Q: The target is a recombinase family protein from Streptosporangiales: MALIGLVRVSTDKQNTQRQHDALAPICLKVFEEKISGKLNTDDRPALLNALSHIRDGDLLTVQEVDRLGRNLLEGLIVLNDLFQRDVGVKVLEGIAAGEHTERLP

The starting design is an 89-residue minibinder: SQEERRERLRRVVRKLIKAFPDLPGFAAFSEIQVDQFIELLKENGFSDEEELIDYFEKKKIKFSPSMAELIREMARAILKEEKEEEEEQ

Folding the sequences together gives this model.
Amino acid sequence: MALIGLVRVSTDKQNTQRQHDALAPICLKVFEEKISGKLNTDDRPALLNALSHIRDGDLLTVQEVDRLGRNLLEGLIVLNDLFQRDVGVKVLEGIAAGEHTERLP
Amino acid sequence: SQEERRERLRRVVRKLIKAFPDLPGFAAFSEIQVDQFIELLKENGFSDEEELIDYFEKKKIKFSPSMAELIREMARAILKEEKEEEEEQ
Repeated sequence: MALIGLVRVSTDKQNTQRQHDALAPICLKVFEEKISGKLNTDDRPALLNALSHIRDGDLLTVQEVDRLGRNLLEGLIVLNDLFQRDVGVKVLEGIAAGEHTERLP
Repeated sequence: SQEERRERLRRVVRKLIKAFPDLPGFAAFSEIQVDQFIELLKENGFSDEEELIDYFEKKKIKFSPSMAELIREMARAILKEEKEEEEEQ
């Protein structure tokens, strides 16, 4: 089992660095991505690169659940895609902290 | 007031997320993310929740049935509040 990290780039450089500081010690590799808060779905190239490193039992790892997207809808779109690909998610901090591997019906 | 309407809408959205047992981590989304979702729907001018789902299907984003149901319920609640605001003017 390996952890593959995803960082959401923020205008607050300290926030971005905090994500790297939390993920780098435990992740095999960390990818960095800027995501939009608009309804349009960007291609998400860093997410796709992270998924290309995922093997059975590996987890996509984020500091907090809101690093998956800037708004609720974008976060749901990402999680929907991960679960359809049978990729689990590990969240390090917050109420959602834990490992989330269940498939959506 | 507008703030009272927004707070009620936030509560509705959070209740819908919490009631979806397949998505236990999503109750942790911040009020900022909920507010941005509400504004996004209002800015795009959808007439109903099916237009939102159709919009994403045209973009090759296919939701699972349970995810689509959650998104429909949230969008329905948001768009209902928008119509009520217009009728009060």

Where do they meet?

A: Mainly along a hydrophobic helical surface of the target, including L72, L73, L76, I77 and L79. Around it lie V65, the loop residue L39, and polar D66 and N80. Every binding outcome here comes from a predicted interface, so structures and outcomes alike are computed, not measured.

Q: The first mutant combines L23W in a binder loop with I32K in helix 3. Neither original residue steadily touches the target. True or false: the pair would cost some binding.

A: False; predicted binding improves, and this becomes the working design. W23 rests against target V65, L79, F83, V91 and H100, and hydrogen-bonds to H100. K32 makes no steady contact, so the new ring is a plausible explanation, but neither swap is tested alone.

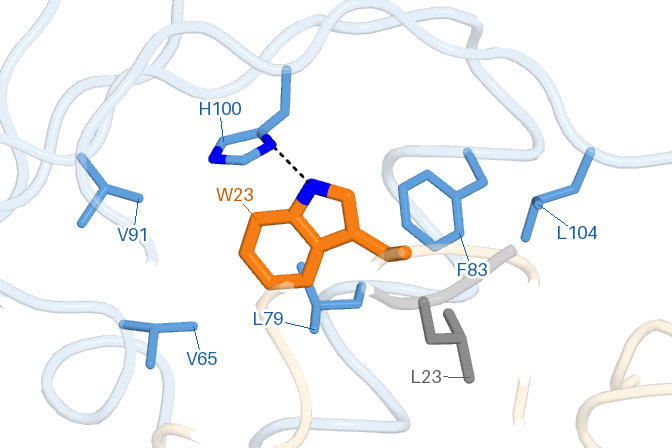
L23W, with the old side chain gray, the new one orange, and target residues including L79, F83 and H100 blue. Each close-up shows one of several predicted models, with close polar atoms joined by dashes; the text counts only contacts that most of the models share.

Q: Binder loop residue F29 touches target V65, L72, G75 and L79. Might F29W bind more poorly?

A: Yes, far poorer binding is expected, so F29 stays. No reliable bound arrangement emerges, leaving no contacts to explain the loss.

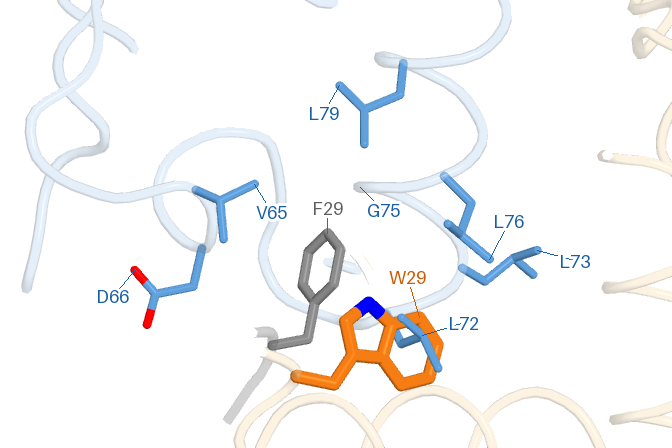
F29W laid onto the earlier pose, near target V65, L72, G75 and L79.

Q: M67, in binder helix 5, meets target L76 and N80. How does M67F compare with the working design?

A: It is predicted to bind much more weakly and is dropped. Its placement is uncertain, though a rigid ring may not fit where flexible methionine does.

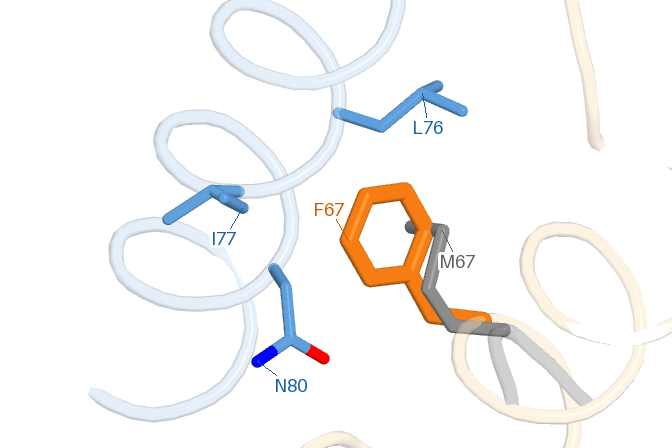
M67F laid onto the earlier pose, beside target L76, I77 and N80.

Q: L40, in binder helix 3, lies against target K38 and L39. Rate L40F: helps, hurts, or neutral?

A: It hurts predicted binding, so leucine remains. F40 reaches target L39 and L73, but binder N44, F46 and Y55 all lose contact with L39. The ring seems to disrupt a shared cradle for that residue.

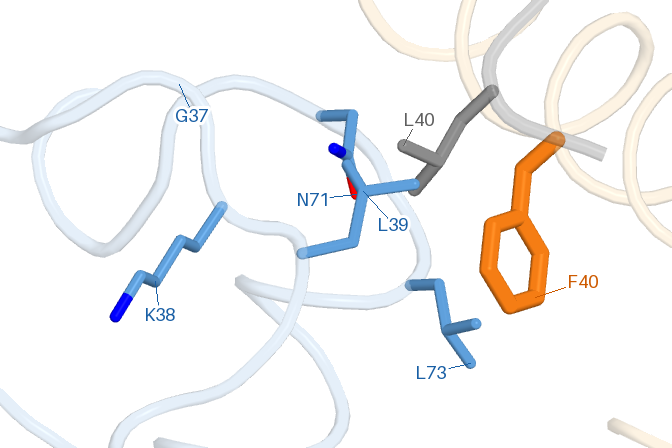
L40F beside target K38, L39 and L73.

Q: M74, in binder helix 5, touches target L72. True or false: M74V would cost binding.

A: True, the predicted loss is large, and M74 is kept. The mutant cannot be placed reliably; short, branched valine may fail to reach L72 or suit the helix poorly.

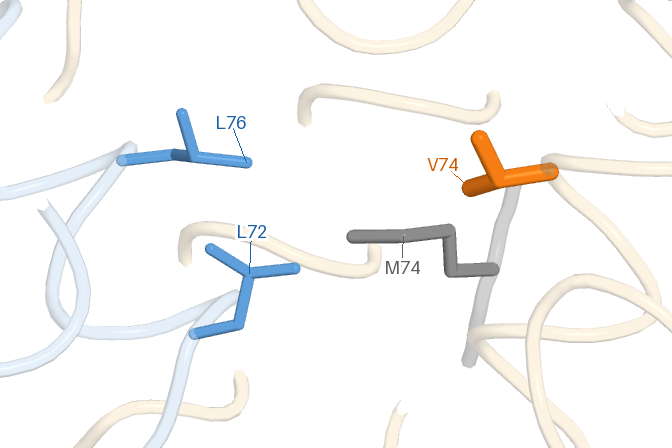
M74V near target L72 and L76.

Q: G25, in binder helix 2, grazes target V65 and A96, while M67 meets L76 and N80. Might G25I with M67F bind more poorly?

A: Yes, much poorer binding is expected, with no dependable pose, and both are discarded. M67F already does comparable damage alone, so this says little about G25I.

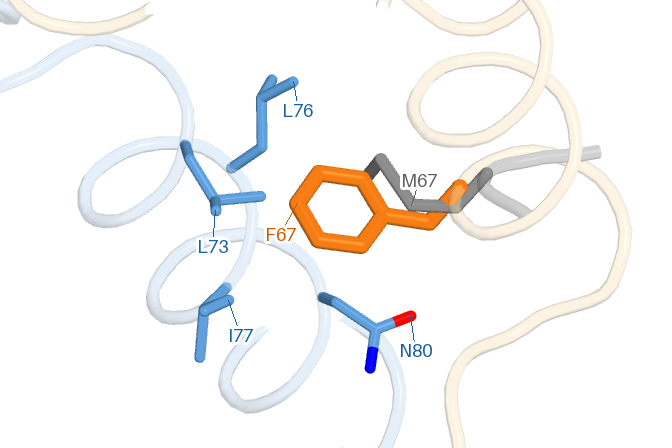
M67F from the double mutant, laid onto the earlier pose near target L73, L76, I77 and N80.

Q: F26, in binder helix 2, contacts target L76 and L79. Describe how F26L binds by comparison.

A: More tightly, by prediction, and it joins the working design. L26 touches only L76. Elsewhere, binder K59 meets target N40 while binder Y55 loses its hydrogen bond there. A smaller hydrophobic side chain may settle more easily, but the contacts don't clearly explain the gain.

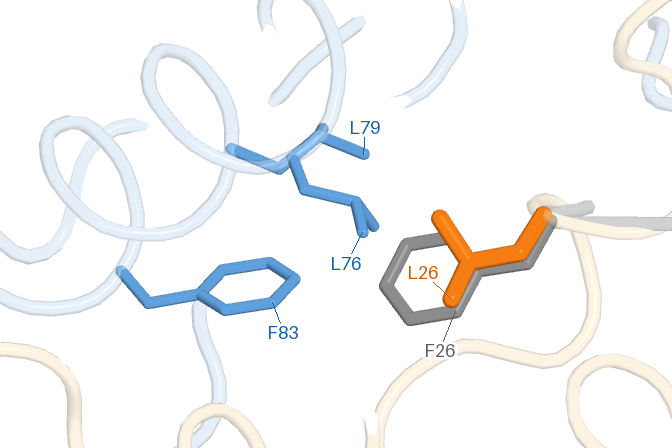
F26L beside target L76, L79 and F83.

Q: Back at binder M67, against target L76 and N80, does M67L help, hurt, or make no difference?

A: It is neutral in the predictions, so M67 stays. Leucine keeps both contacts and adds target L104, while binder P65 and S66 meet target P105. This position appears to accept an aliphatic side chain more readily than phenylalanine's ring.

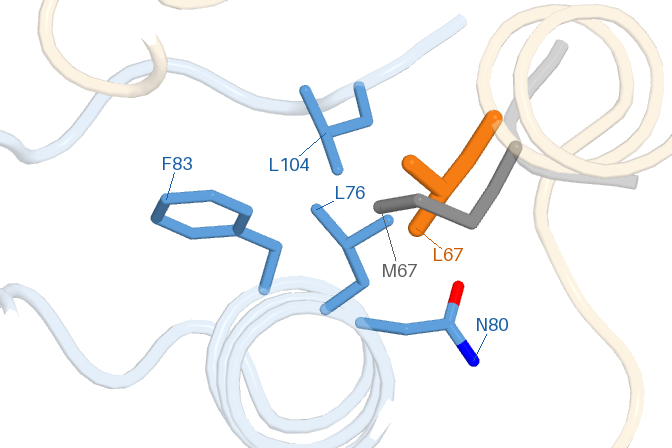
M67L among target L76, N80, F83 and L104.

Q: K59, in binder helix 4, leans on target N40. True or false: K59R would sacrifice binding.

A: False; predicted binding is about the same, and K59 is retained. Arginine hydrogen-bonds to N40, perhaps gaining little because water competes for the same groups.

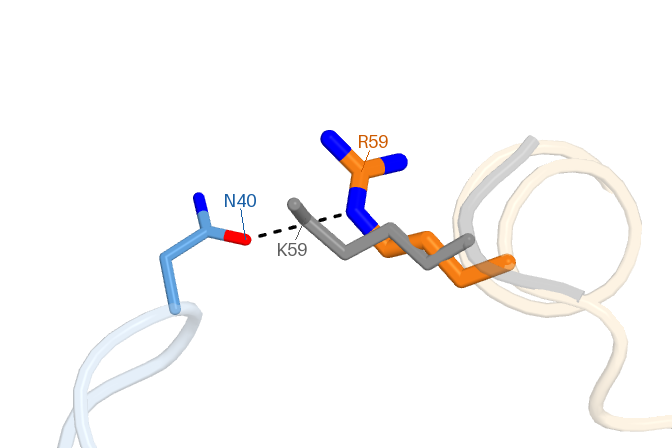
K59R next to target N40.

Q: Binder loop residue P21 has no steady target contact, and F37 in helix 3 touches target L72 and L73. Might P21R with F37Y weaken binding?

A: Yes, a large loss is expected, and neither is kept. R21 makes no steady contact and Y37 keeps both leucines, but binder F29 loses target L79 and binder K59 loses target N40. Burying a hydroxyl or removing proline's loop constraint could be costly; the pair cannot separate these possibilities.

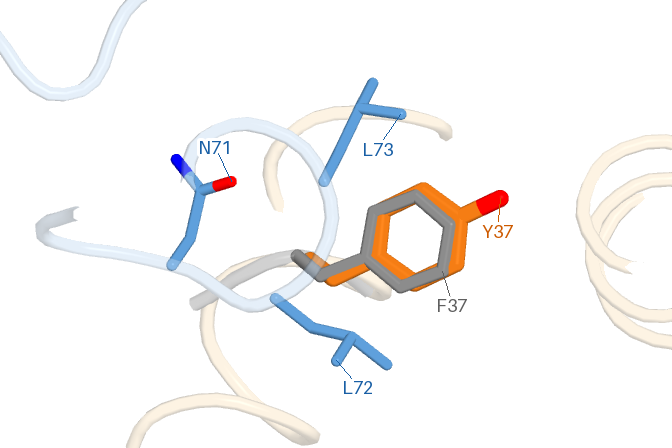
F37Y beside target N71, L72 and L73.

Q: A28, in binder helix 2, sits against target V65 and I95. How does A28I compare with the working design?

A: Its computed binding is far weaker, so alanine stays. The space may be too tight for isoleucine, though without a trustworthy pose that is conjecture.

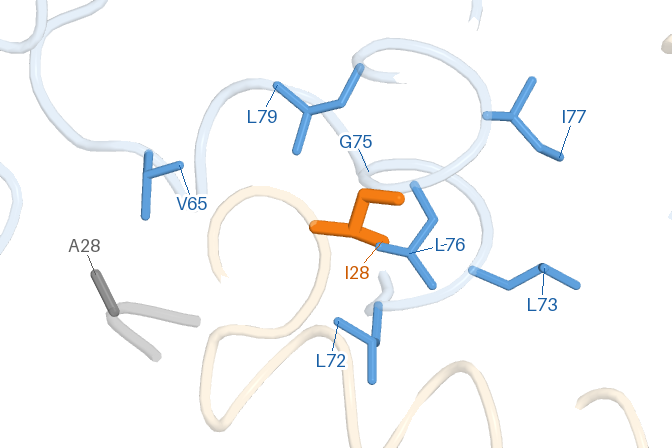
A28I laid onto the earlier pose, with target residues including V65, L72 and L79.

Q: Binder G25 only brushes target V65 and A96. How would you rate G25L?

A: It helps predicted binding and is carried forward. L25 contacts target V65, L79, F83 and H100, taking the first three over from binder W23. Binder P21, S64 and S66 also engage target P105. Leucine probably fills hydrophobic space that glycine cannot, and may steady helix 2.

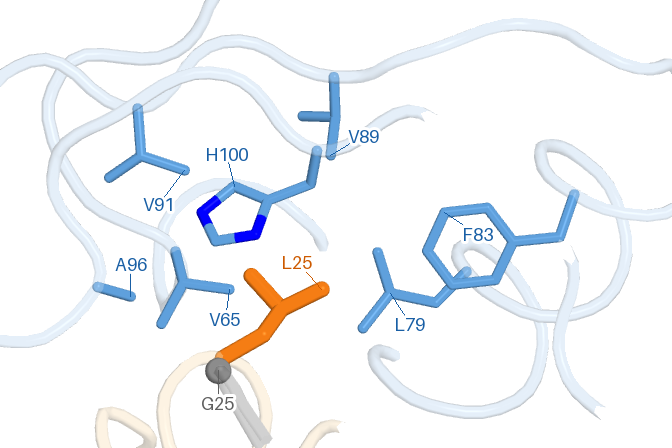
G25L among target V65, L79, F83 and H100.

Q: Q33, in binder helix 3, touches target D66 and N71, hydrogen-bonds to the backbones of D66 and G69, and shares a backbone-to-backbone bond with L72. True or false: Q33Y would cost binding.

A: True, predicted binding falls sharply, and the swap is dropped. Y33 bonds to the backbones of G69 and R70 and touches R70, N71 and L72, but the binder shifts. Its K32 gains a salt bridge to target D66, while its I17 and L26 lose target L72 and L76, respectively. Accommodating the ring seems to disturb the central packing.

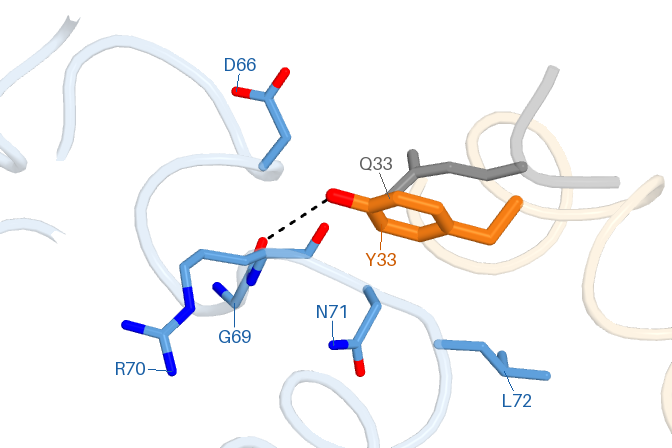
Q33Y with the old binder laid onto the new pose, near target G69, R70, N71 and L72.

Q: Binder F29 now touches target D66 as well as V65, L72, G75 and L79. Might F29W bind more poorly in this setting?

A: Yes, poorer binding is expected, so F29 remains. W29 adds target L68, G69 and N71, including a hydrogen bond to G69's backbone. However, binder A28 loses target V65 and I95, and binder Q33 loses its bond to D66. The larger ring may gain contacts at its neighbours' expense.

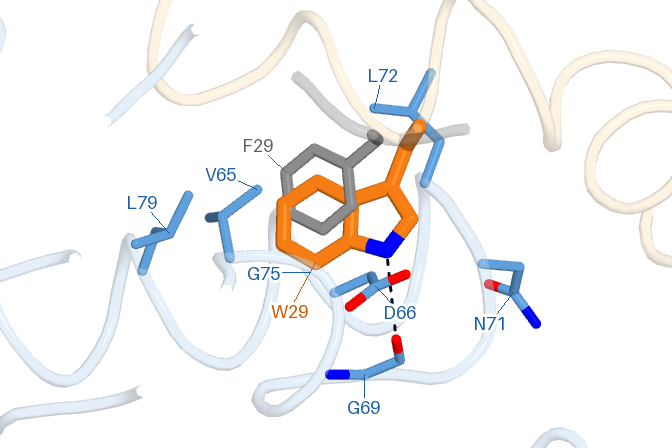
F29W among target V65, G69, N71, L72 and L79.

Q: P65, in binder helix 5, just skims target P105. Describe how P65V compares.

A: It is predicted to bind much as the working design does, and is not adopted. Valine makes no steady target contact, suggesting this side chain contributes little.

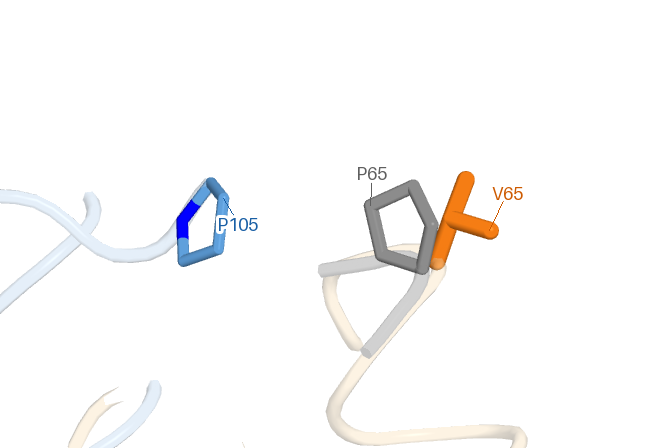
P65V near target P105.

Q: L16, in binder helix 1, has no steady target contact, while Q33 engages target D66, G69, N71 and L72. Rate L16A with Q33M: helps, hurts, or neutral?

A: The pair helps predicted binding, and both are kept. M33 lies along target D66, G69, R70 and N71 and preserves the backbone bond to L72. Binder S30 gains hydrogen bonds to D66, though some contacts lapse, including binder L25's with target V65. Flexible methionine may follow this surface better than tyrosine, but its effect cannot be separated from that of L16A.

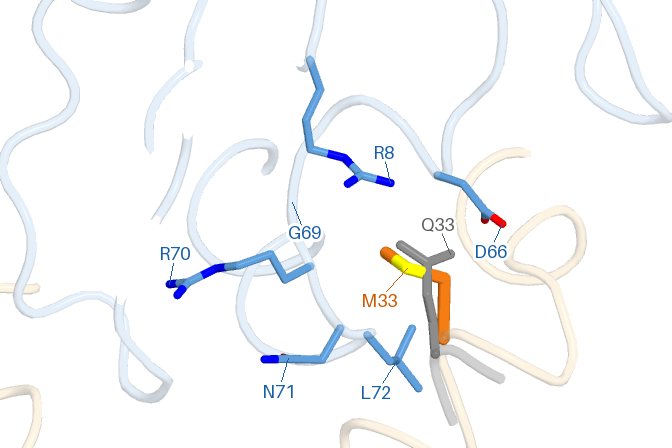
Q33M beside target D66, G69, R70, N71 and L72.

Q: Which design comes out best overall?

A: The one carrying L16A, L23W, G25L, F26L, I32K and Q33M. It is predicted to bind far better than the start, with a confidently modelled interface.

Its sequence is: SQEERRERLRRVVRKAIKAFPDWPLLAAFSEKMVDQFIELLKENGFSDEEELIDYFEKKKIKFSPSMAELIREMARAILKEEKEEEEEQ

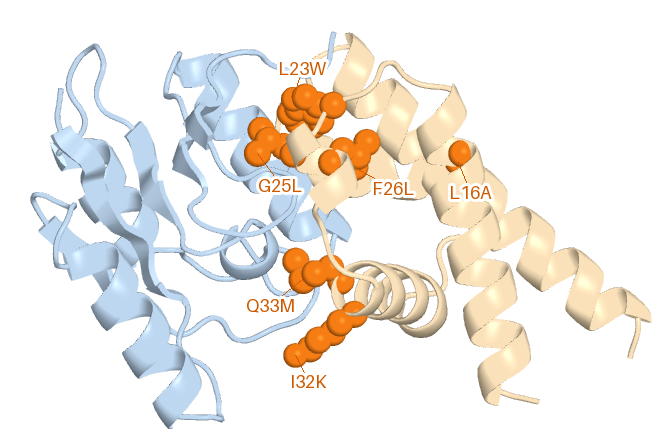
The whole final complex, with the target pale blue, the binder pale orange, and side chains that differ from the start as orange spheres.

Q: What does this target want from a binder?

A: The predictions favor closely fitted hydrophobic side chains over its central helix. Binder F29, F37 and M74 cover target L72, L26 and M67 cover L76, and F56, I61 and F63 cover I77. Position 67 accepts methionine or leucine. In the final complex, binder W23 and L25 both reach target L79 and F83.

Around that centre, they favor small A28, flexible M33 (tested only with L16A), and L40 sharing target L39 with its neighbours. Hydrogen bonds link binder S30 to target D66, and the backbones of binder K62 and S64 to target N80.

They disfavor extra bulk as tried at binder positions 28, 29 and 40, tyrosine at 33, phenylalanine at 67, valine at 74, and P21R combined with F37Y. The swaps at 59 and 65 change little. Judge any added contact by what happens to the packing around it.